# Designing a minibinder against RsfS

The target is the ribosomal silencing factor RsfS from an Acidobacteriota bacterium.

Target sequence: MKMDTLKLALKSADDKKAHDCVALDISGIASFASRFLIVTGDSSRQNQAIADEIEKTLAGAGVRPEHVEGYRNAEWILLDYGDLVVHIFSRTARTYYDLERLWRDGRRLDVERLLADPAPGAAGQGARTAGGSGRKSAPGQG

Starting binder: MSDFEKLMKEVKEYLENYKGDDEEELVKFINSMIEKAKKKLPEGIFQIFVELVMYLASIALNR

In silico complex, binder last:
């Protein structure tokens, strides 16, 4: 669940052209969550679009945020999914708060690999797999 | 600016100016920020705030 939620959120952010995406495994250093996803948009409108796409994609997988902070101003939007916390920053706020540096003791996950290995749960639901480029929901998922 | 962002900014500004030899004042500051956050933030966001602030403080204490 946690890795699937992270992959879906990351894919959604990438689809909306988020940049400087960092995924952290913080399960060894924090008790409230296992994963951070930190991304950056170029405007408050793009940050809202990133948040909207993440919420839409995860809702399709049956996952809703417990809390959302900062959506209106969109300099720092926080999406609290419990075990996953998503941080969507403006460039200025990203530099100022530097959260990925503060969590250096956490393990950085390979964002390129996560994007290349789509979430099995979401990909297997319904006929929605538009990215099903010759790969149906047969392999590995039953 | 959301209440969460405002509170995090206050913490960040204090820690940026922290000289590393005022541990009692650091603890007093952190406790006051936690009390403010408890009053302003939803419970789940408050937990995130506390953990982030405690982590930031631990980094400052190790300088």
């Amino acid at each position: 669940m946690k890795m699937d939620t992270l992959k879906l959120a990351l894919k959604s952010a990438d689809d909306k052209k988020a940049h400087d995406c960092v995924a952290l495994d913080i399960s060894g250093i924090a008790s409230f969550a296992s994963r951070f996803l930190i991304v950056t948009g170029d405007s408050s409108r793009q940050n809202q679009a990133i948040a909207d796409e993440i919420e839409k994609t995860l809702a399709g997988a049956g996952v809703r945020p417990e809390h959302v902070e900062g959506y209106r101003n969109a300099e720092w939007i926080l999406l609290d999914y419990g075990d996953l916390v998503v941080h969507i920053f403006s460039r200025t706020a990203r530099t100022y708060y530097d959260l990925e540096r503060l969590w250096r003791d956490g393990r950085r996950l390979d964002v390129e690999r996560l994007l290349a290995d789509p979430a099995p749960g979401a990909a297997g639901q319904g006929a929605r797999t538009a990215g099903g480029s010759g790969r149906k929901s047969a392999p590995g998922q039953g | 600016m959301s209440d969460f962002e405002k509170l995090m900014k206050e913490v960040k500004e204090y820690l940026e100016n922290y000289k590393g030899d005022d541990e009692e004042e650091l603890v007093k500051f952190i406790n006051s920020m936690i009390e403010k956050a408890k009053k302003k933030l939803p419970e789940g966001i408050f937990q995130i705030f506390v953990e982030l602030v405690m982590y930031l403080a631990s980094i400052a204490l190790n300088r």

All structures and outcomes here are computed predictions, and none has been tested in the lab.

## K12E+E13Q+E51L

K12E+E13Q+E51L is predicted to bind much more weakly than the starting design. Originally, binder K12 lies against target Y96 and Y97, E13 grazes Y96, and E51 hydrogen-bonds to target S31 beside F32. Leucine cannot make that bond, but the mutant has no reliable placement, so the cause stays open.

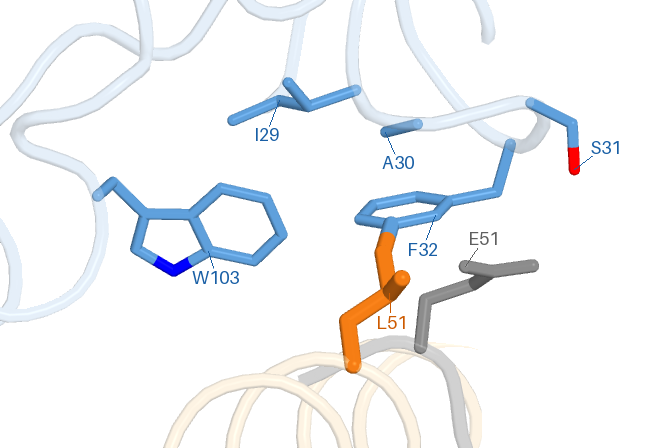
E51L near target S31, F32 and W103, with the old side chain gray, the new one orange and target residues blue. Throughout, dashed lines are the polar contacts of just the one model drawn; the text counts only contacts that most of the models share.

## S2Q+M8Y+K9V+E51M

With S2Q+M8Y+K9V+E51M, the prediction falls far behind the start and yields no trustworthy binding mode. Binder S2 and K9 were marginal contacts, whereas M8 rested on target W76 and Y97. Losing the polar group at binder position 51 is again a suspect, though it is not isolated.

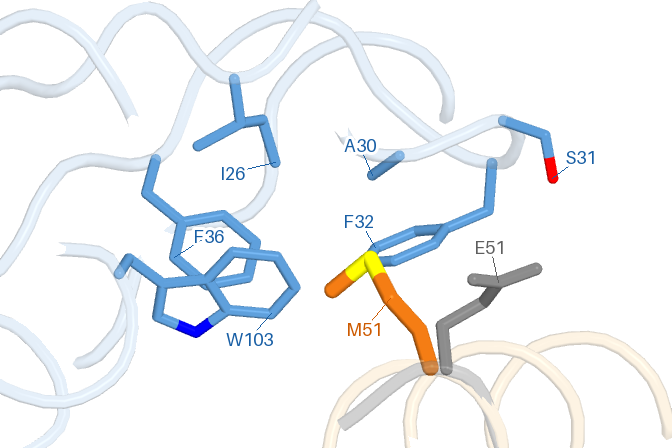
E51M overlaid on the earlier pose, near target S31, F32 and W103.

## M8F+P42R+Y55R

M8F+P42R+Y55R comes out far ahead in the prediction and becomes the best design so far. In the binder's first helix, F8 keeps methionine's partners, target W76 and Y97, now offering them an aromatic ring. Loop residue R42 touches target H67, as proline did.

In the third helix, R55 gives up tyrosine's hydrogen bond to target D105 but bonds to the backbone of I29 as well as L102. Arginine's long, hydrogen-donating side chain suits backbone carbonyls, although any of these replacements could contribute.

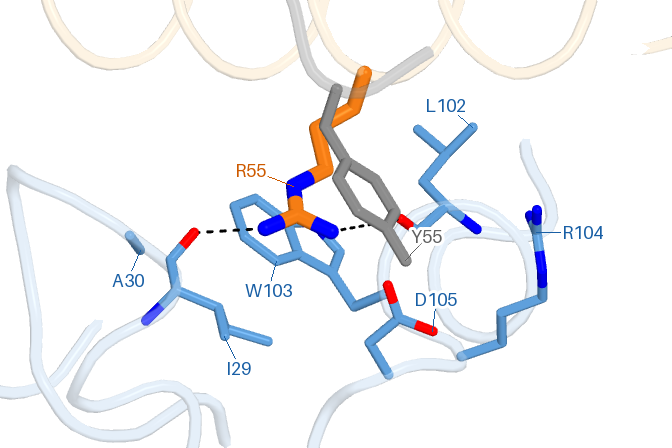
Y55R among target I29, L102, W103 and D105.

## I45T

I45T alone is predicted to weaken binding sharply, leaving no dependable pose. Binder I45 sits against H67 and E69 on a target strand, and the smaller, more polar threonine may cover that surface too poorly in this design.

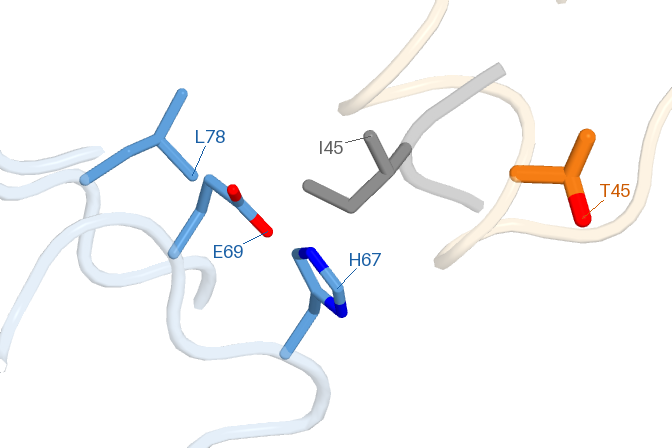
I45T beside target H67, E69 and L78.

## E5R+I48V+E51D

The prediction puts E5R+I48V+E51D far behind the best design so far, with its placement uncertain. Binder E5 was hydrogen-bonded to target Y97, I48 nestled against F32, L78 and D80, and E51 reached S31. Reversing a charge and shortening the other side chains could each disturb these contacts.

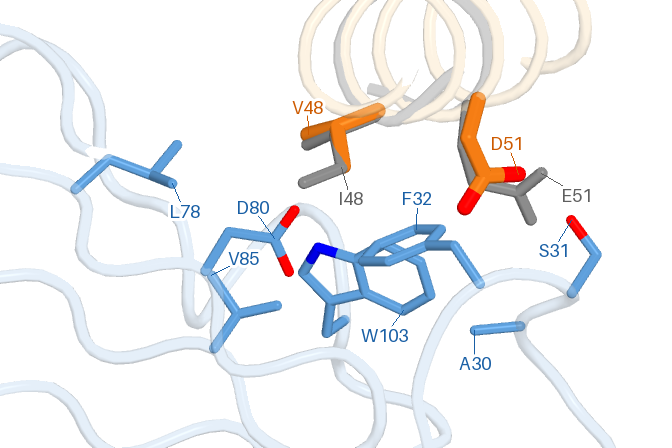
E51D and I48V overlaid on the earlier pose, near target S31, F32, L78 and D80.

## E5V

E5V is predicted to bind more tightly and is carried forward. Valine keeps the contact with target W76 but loses glutamate's contact and hydrogen bond with Y97. A nonpolar neighbor may suit the tryptophan ring, but the contacts alone do not explain the gain.

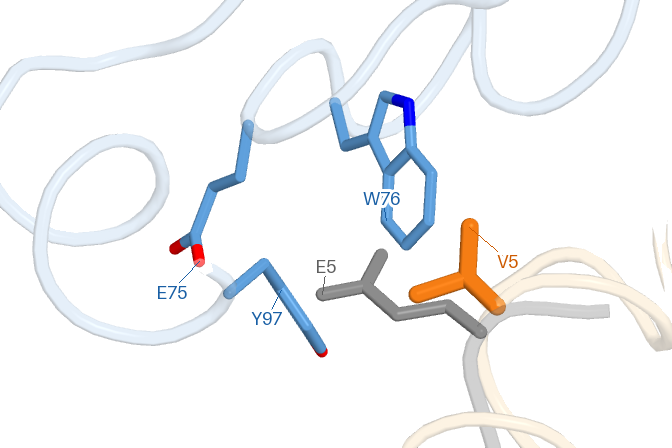
E5V next to target W76 and Y97.

## F4I+E51R+R55T+I59V

Predicted binding is much weaker for F4I+E51R+R55T+I59V. Binder F4 covered target E69, W76 and L78, while isoleucine manages only a backbone hydrogen bond to E69. R51 stays against target F32 and W103, but T55 loses arginine's backbone bonds and its salt bridge to D105. V59 no longer reaches target R101 or L102. The smaller side chains probably leave too much surface uncovered.

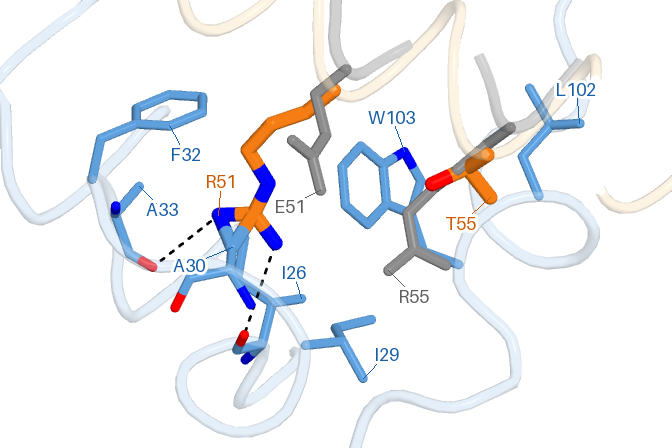
E51R and R55T near target I29, F32, L102 and W103.

## F4H+Q47E+R63D

F4H+Q47E+R63D also lands far behind in the prediction. Binder H4 hydrogen-bonds to the backbone of target W76 but loses phenylalanine's contact with L78. Farther along that helix, K12 lets go of target Y97 and E16 of Y96. Binder positions 47 and 63 have little or no contact either way, so the more polar ring at position 4 is the likeliest cause, though the added negative charge could matter.

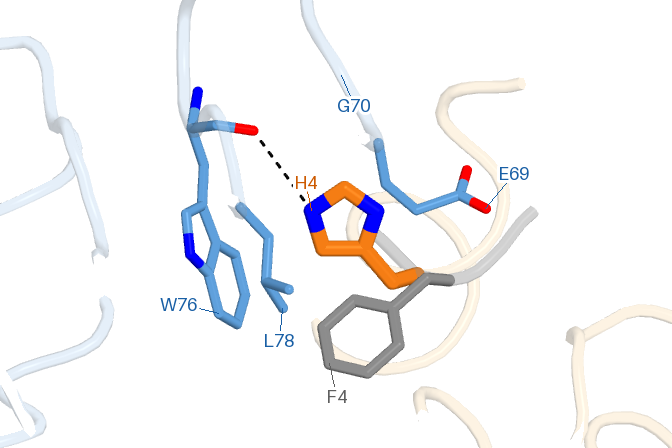
F4H among target E69, W76 and L78.

## V5E+N17A+L52S+I59L

V5E+N17A+L52S+I59L is predicted to strengthen binding and becomes the best design so far. Binder E5 returns, restoring the hydrogen bond to target Y97. S52 trades leucine's nonpolar contacts with target W76 and W103 for a hydrogen bond to W103. L59 keeps target R101 but loses L102, and position 17 stays clear of the interface.

Since valine previously beat glutamate at position 5, the gain may come from the other replacements or from the combination.

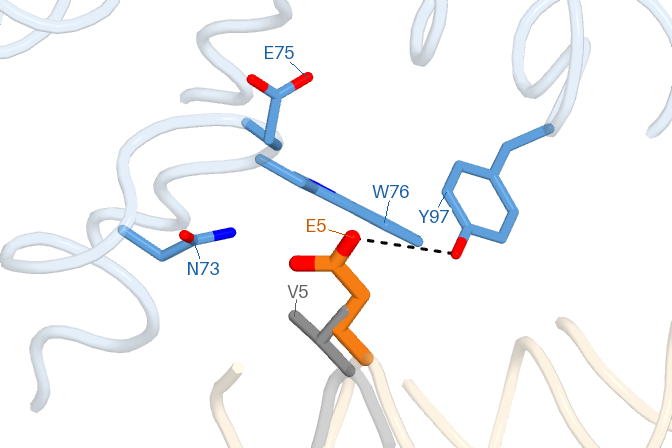
V5E beside target W76 and Y97.

## I48H

I48H leaves predicted binding about the same and is not kept. Isoleucine touches target F32, L78 and V85, whereas histidine keeps F32, turns to F36 and hydrogen-bonds to H87. The new contacts seem to offset the lost ones.

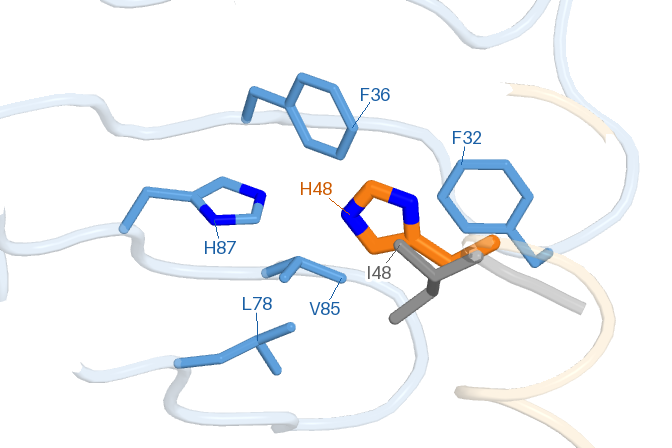
I48H among target F32, F36, L78, V85 and H87.

## R55Y

Going back to tyrosine with R55Y is predicted to weaken binding greatly. The ring regains its hydrogen bond to target D105 and keeps the one to the L102 backbone, but no longer bonds to the I29 backbone. Contacts also shift along the binder's first helix. This single replacement shows that the prediction favors arginine here, plausibly because it bridges I29 and L102.

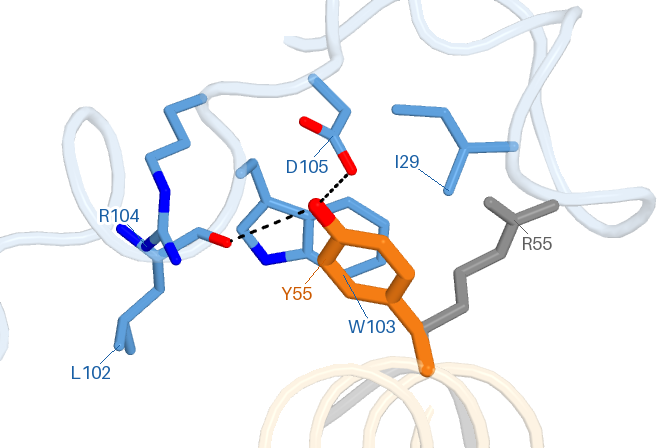
R55Y, with the old binder overlaid on the new pose, near target I29, L102, W103 and D105.

## K9Y+K12I+E51Q+R55Q

In the prediction, K9Y+K12I+E51Q+R55Q trails the best design so far by a wide margin. Binder Y9 touches target Y96 instead of Y97, and I12 cannot make lysine's hydrogen bond to the Y96 backbone. Q51 exchanges its hold on target S31 and F32 for a bond to the I29 backbone, while Q55 merely rests on L102. The loss of hydrogen bonds at both helices is a plausible explanation.

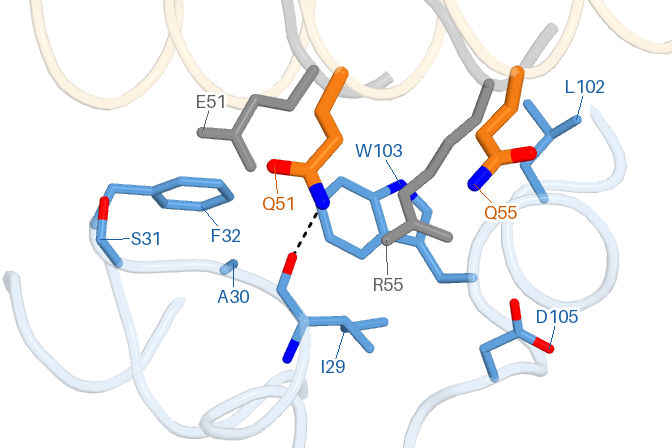
E51Q and R55Q near target I29, S31, F32, L102 and W103.

## I30V+I45T+M54Q

I30V+I45T+M54Q makes no real difference to predicted binding and is not adopted. Binder positions 30 and 54 have no lasting target contact, and T45 keeps target E69 while losing H67 and L78. I45T was very costly earlier, so its effect evidently depends on the surrounding sequence, for reasons the contacts do not reveal.

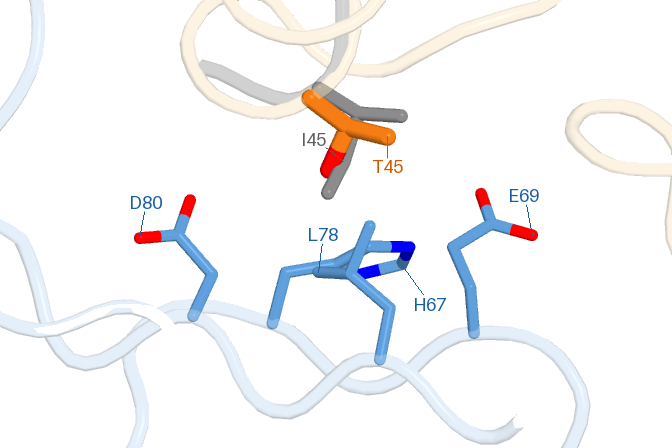
I45T near target H67, E69, L78 and D80.

## E5R

On its own, E5R is predicted to bind far more weakly. Arginine leaves target Y97 and forms a salt bridge with E69, while binder R42 and I45 both lose target H67, and I45 loses E69 too. The new charge pair seems to come at the expense of the neighboring fit. Losing Y97 is unlikely to be the whole reason, since valine lost it and came out ahead.

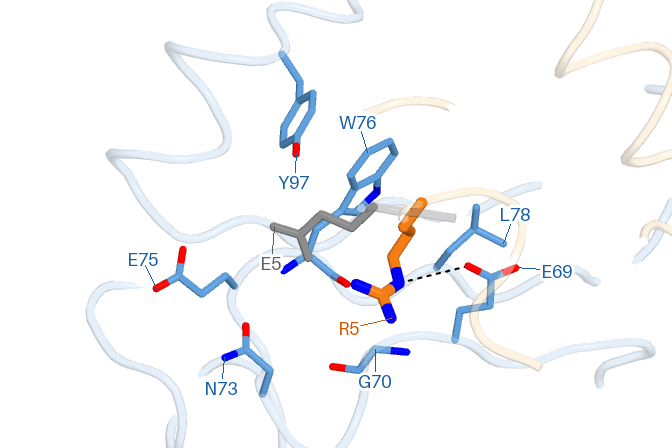
E5R among target E69, G70, W76 and Y97.

## S52F

S52F comes out level in the prediction, so serine stays. Phenylalanine replaces the hydrogen bond to target W103 with contacts to F32, F36, W76, H87, L99 and W103. Meanwhile, binder I48 loses target L78 and V85, suggesting that filling this largely aromatic pocket displaces other useful packing.

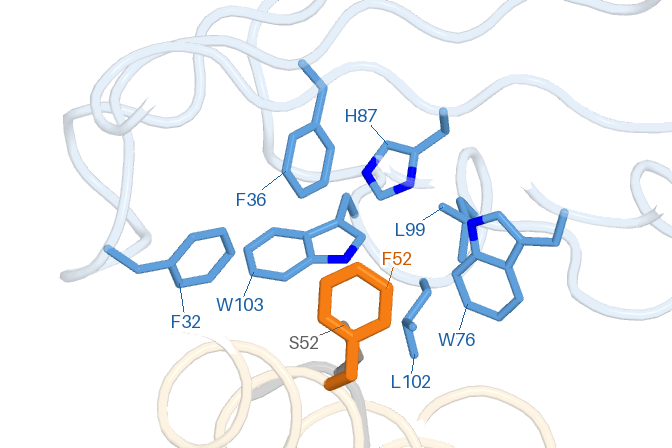
S52F surrounded by target F32, F36, W76, H87, L99 and W103.

## R42P+Q47K+M54F+L59I

Predicted binding hardly changes with R42P+Q47K+M54F+L59I, which is not retained. Binder P42 still touches target H67, K47 settles against F32, I59 adds L102 to R101, and F54 stays off the target. Unless the effects cancel, neither arginine at 42 nor leucine at 59 is essential.

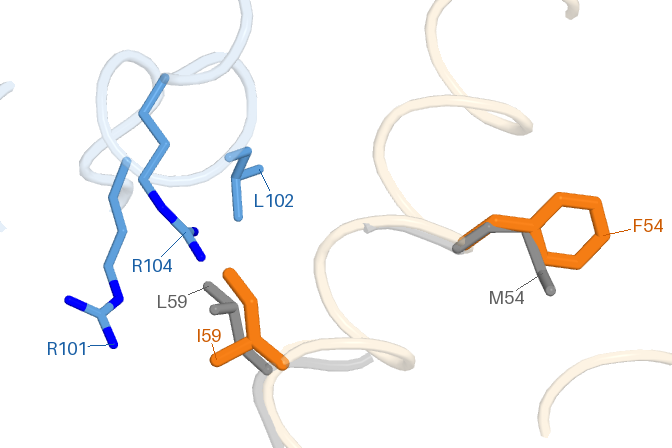
L59I and M54F, shown with target R101, L102 and R104.

## S2T

S2T is predicted to bind more weakly. Near the binder's N-terminus, serine rests against target E69, while threonine only brushes E69 and G70. Binder E5 also loses its hydrogen bond to target Y97, K9 moves from Y97 to Y96, and E16 leaves Y96. The extra methyl group may nudge the first helix out of position.

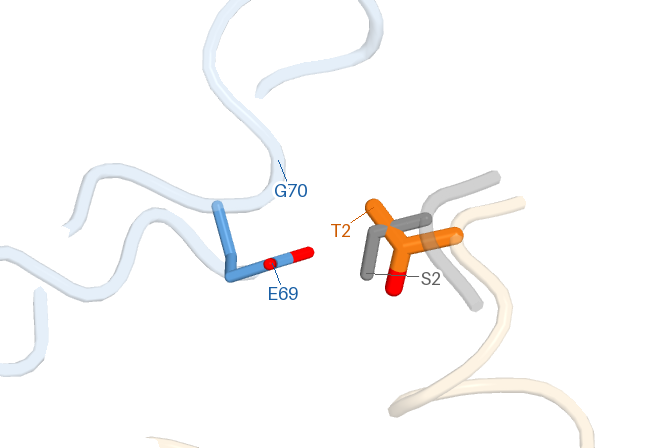
S2T beside target E69 and G70.

## The final design

The best design overall carries M8F+N17A+P42R+L52S+Y55R+I59L. It is predicted to bind much more tightly than the start, with a confidently modelled interface.

Final binder: MSDFEKLFKEVKEYLEAYKGDDEEELVKFINSMIEKAKKKLREGIFQIFVESVMRLASLALNR

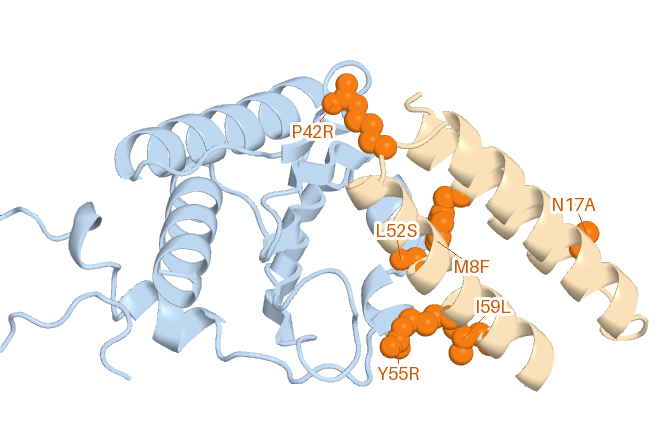
The final complex, with the target pale blue, the binder pale orange and side chains that differ from the start as orange spheres.

## What RsfS wants from a binder

Along the binder's first helix, the predictions favor aromatic F4 and F8 against target W76, L78 and Y97, with K12 and E16 hydrogen-bonding to Y96. Position 5 accepts glutamate or valine, and position 2 prefers serine to threonine.

On the third helix, the clearest predicted preference is for R55, which links the backbones of target I29 and L102. E51 beside target S31 and F32 also looks worth keeping: every mutant replacing it falls far behind, though always with other replacements present. Isoleucine is the safer choice at 45, position 48 takes isoleucine or histidine, and position 52 takes serine or phenylalanine. Aliphatic L56 and L59 cover target L102 and R101.

The predictions argue against arginine at binder position 5 and tyrosine at 55, and less directly against smaller or more polar side chains at 4. They also give little reason to chase a new salt bridge or extra packing when it displaces existing contacts.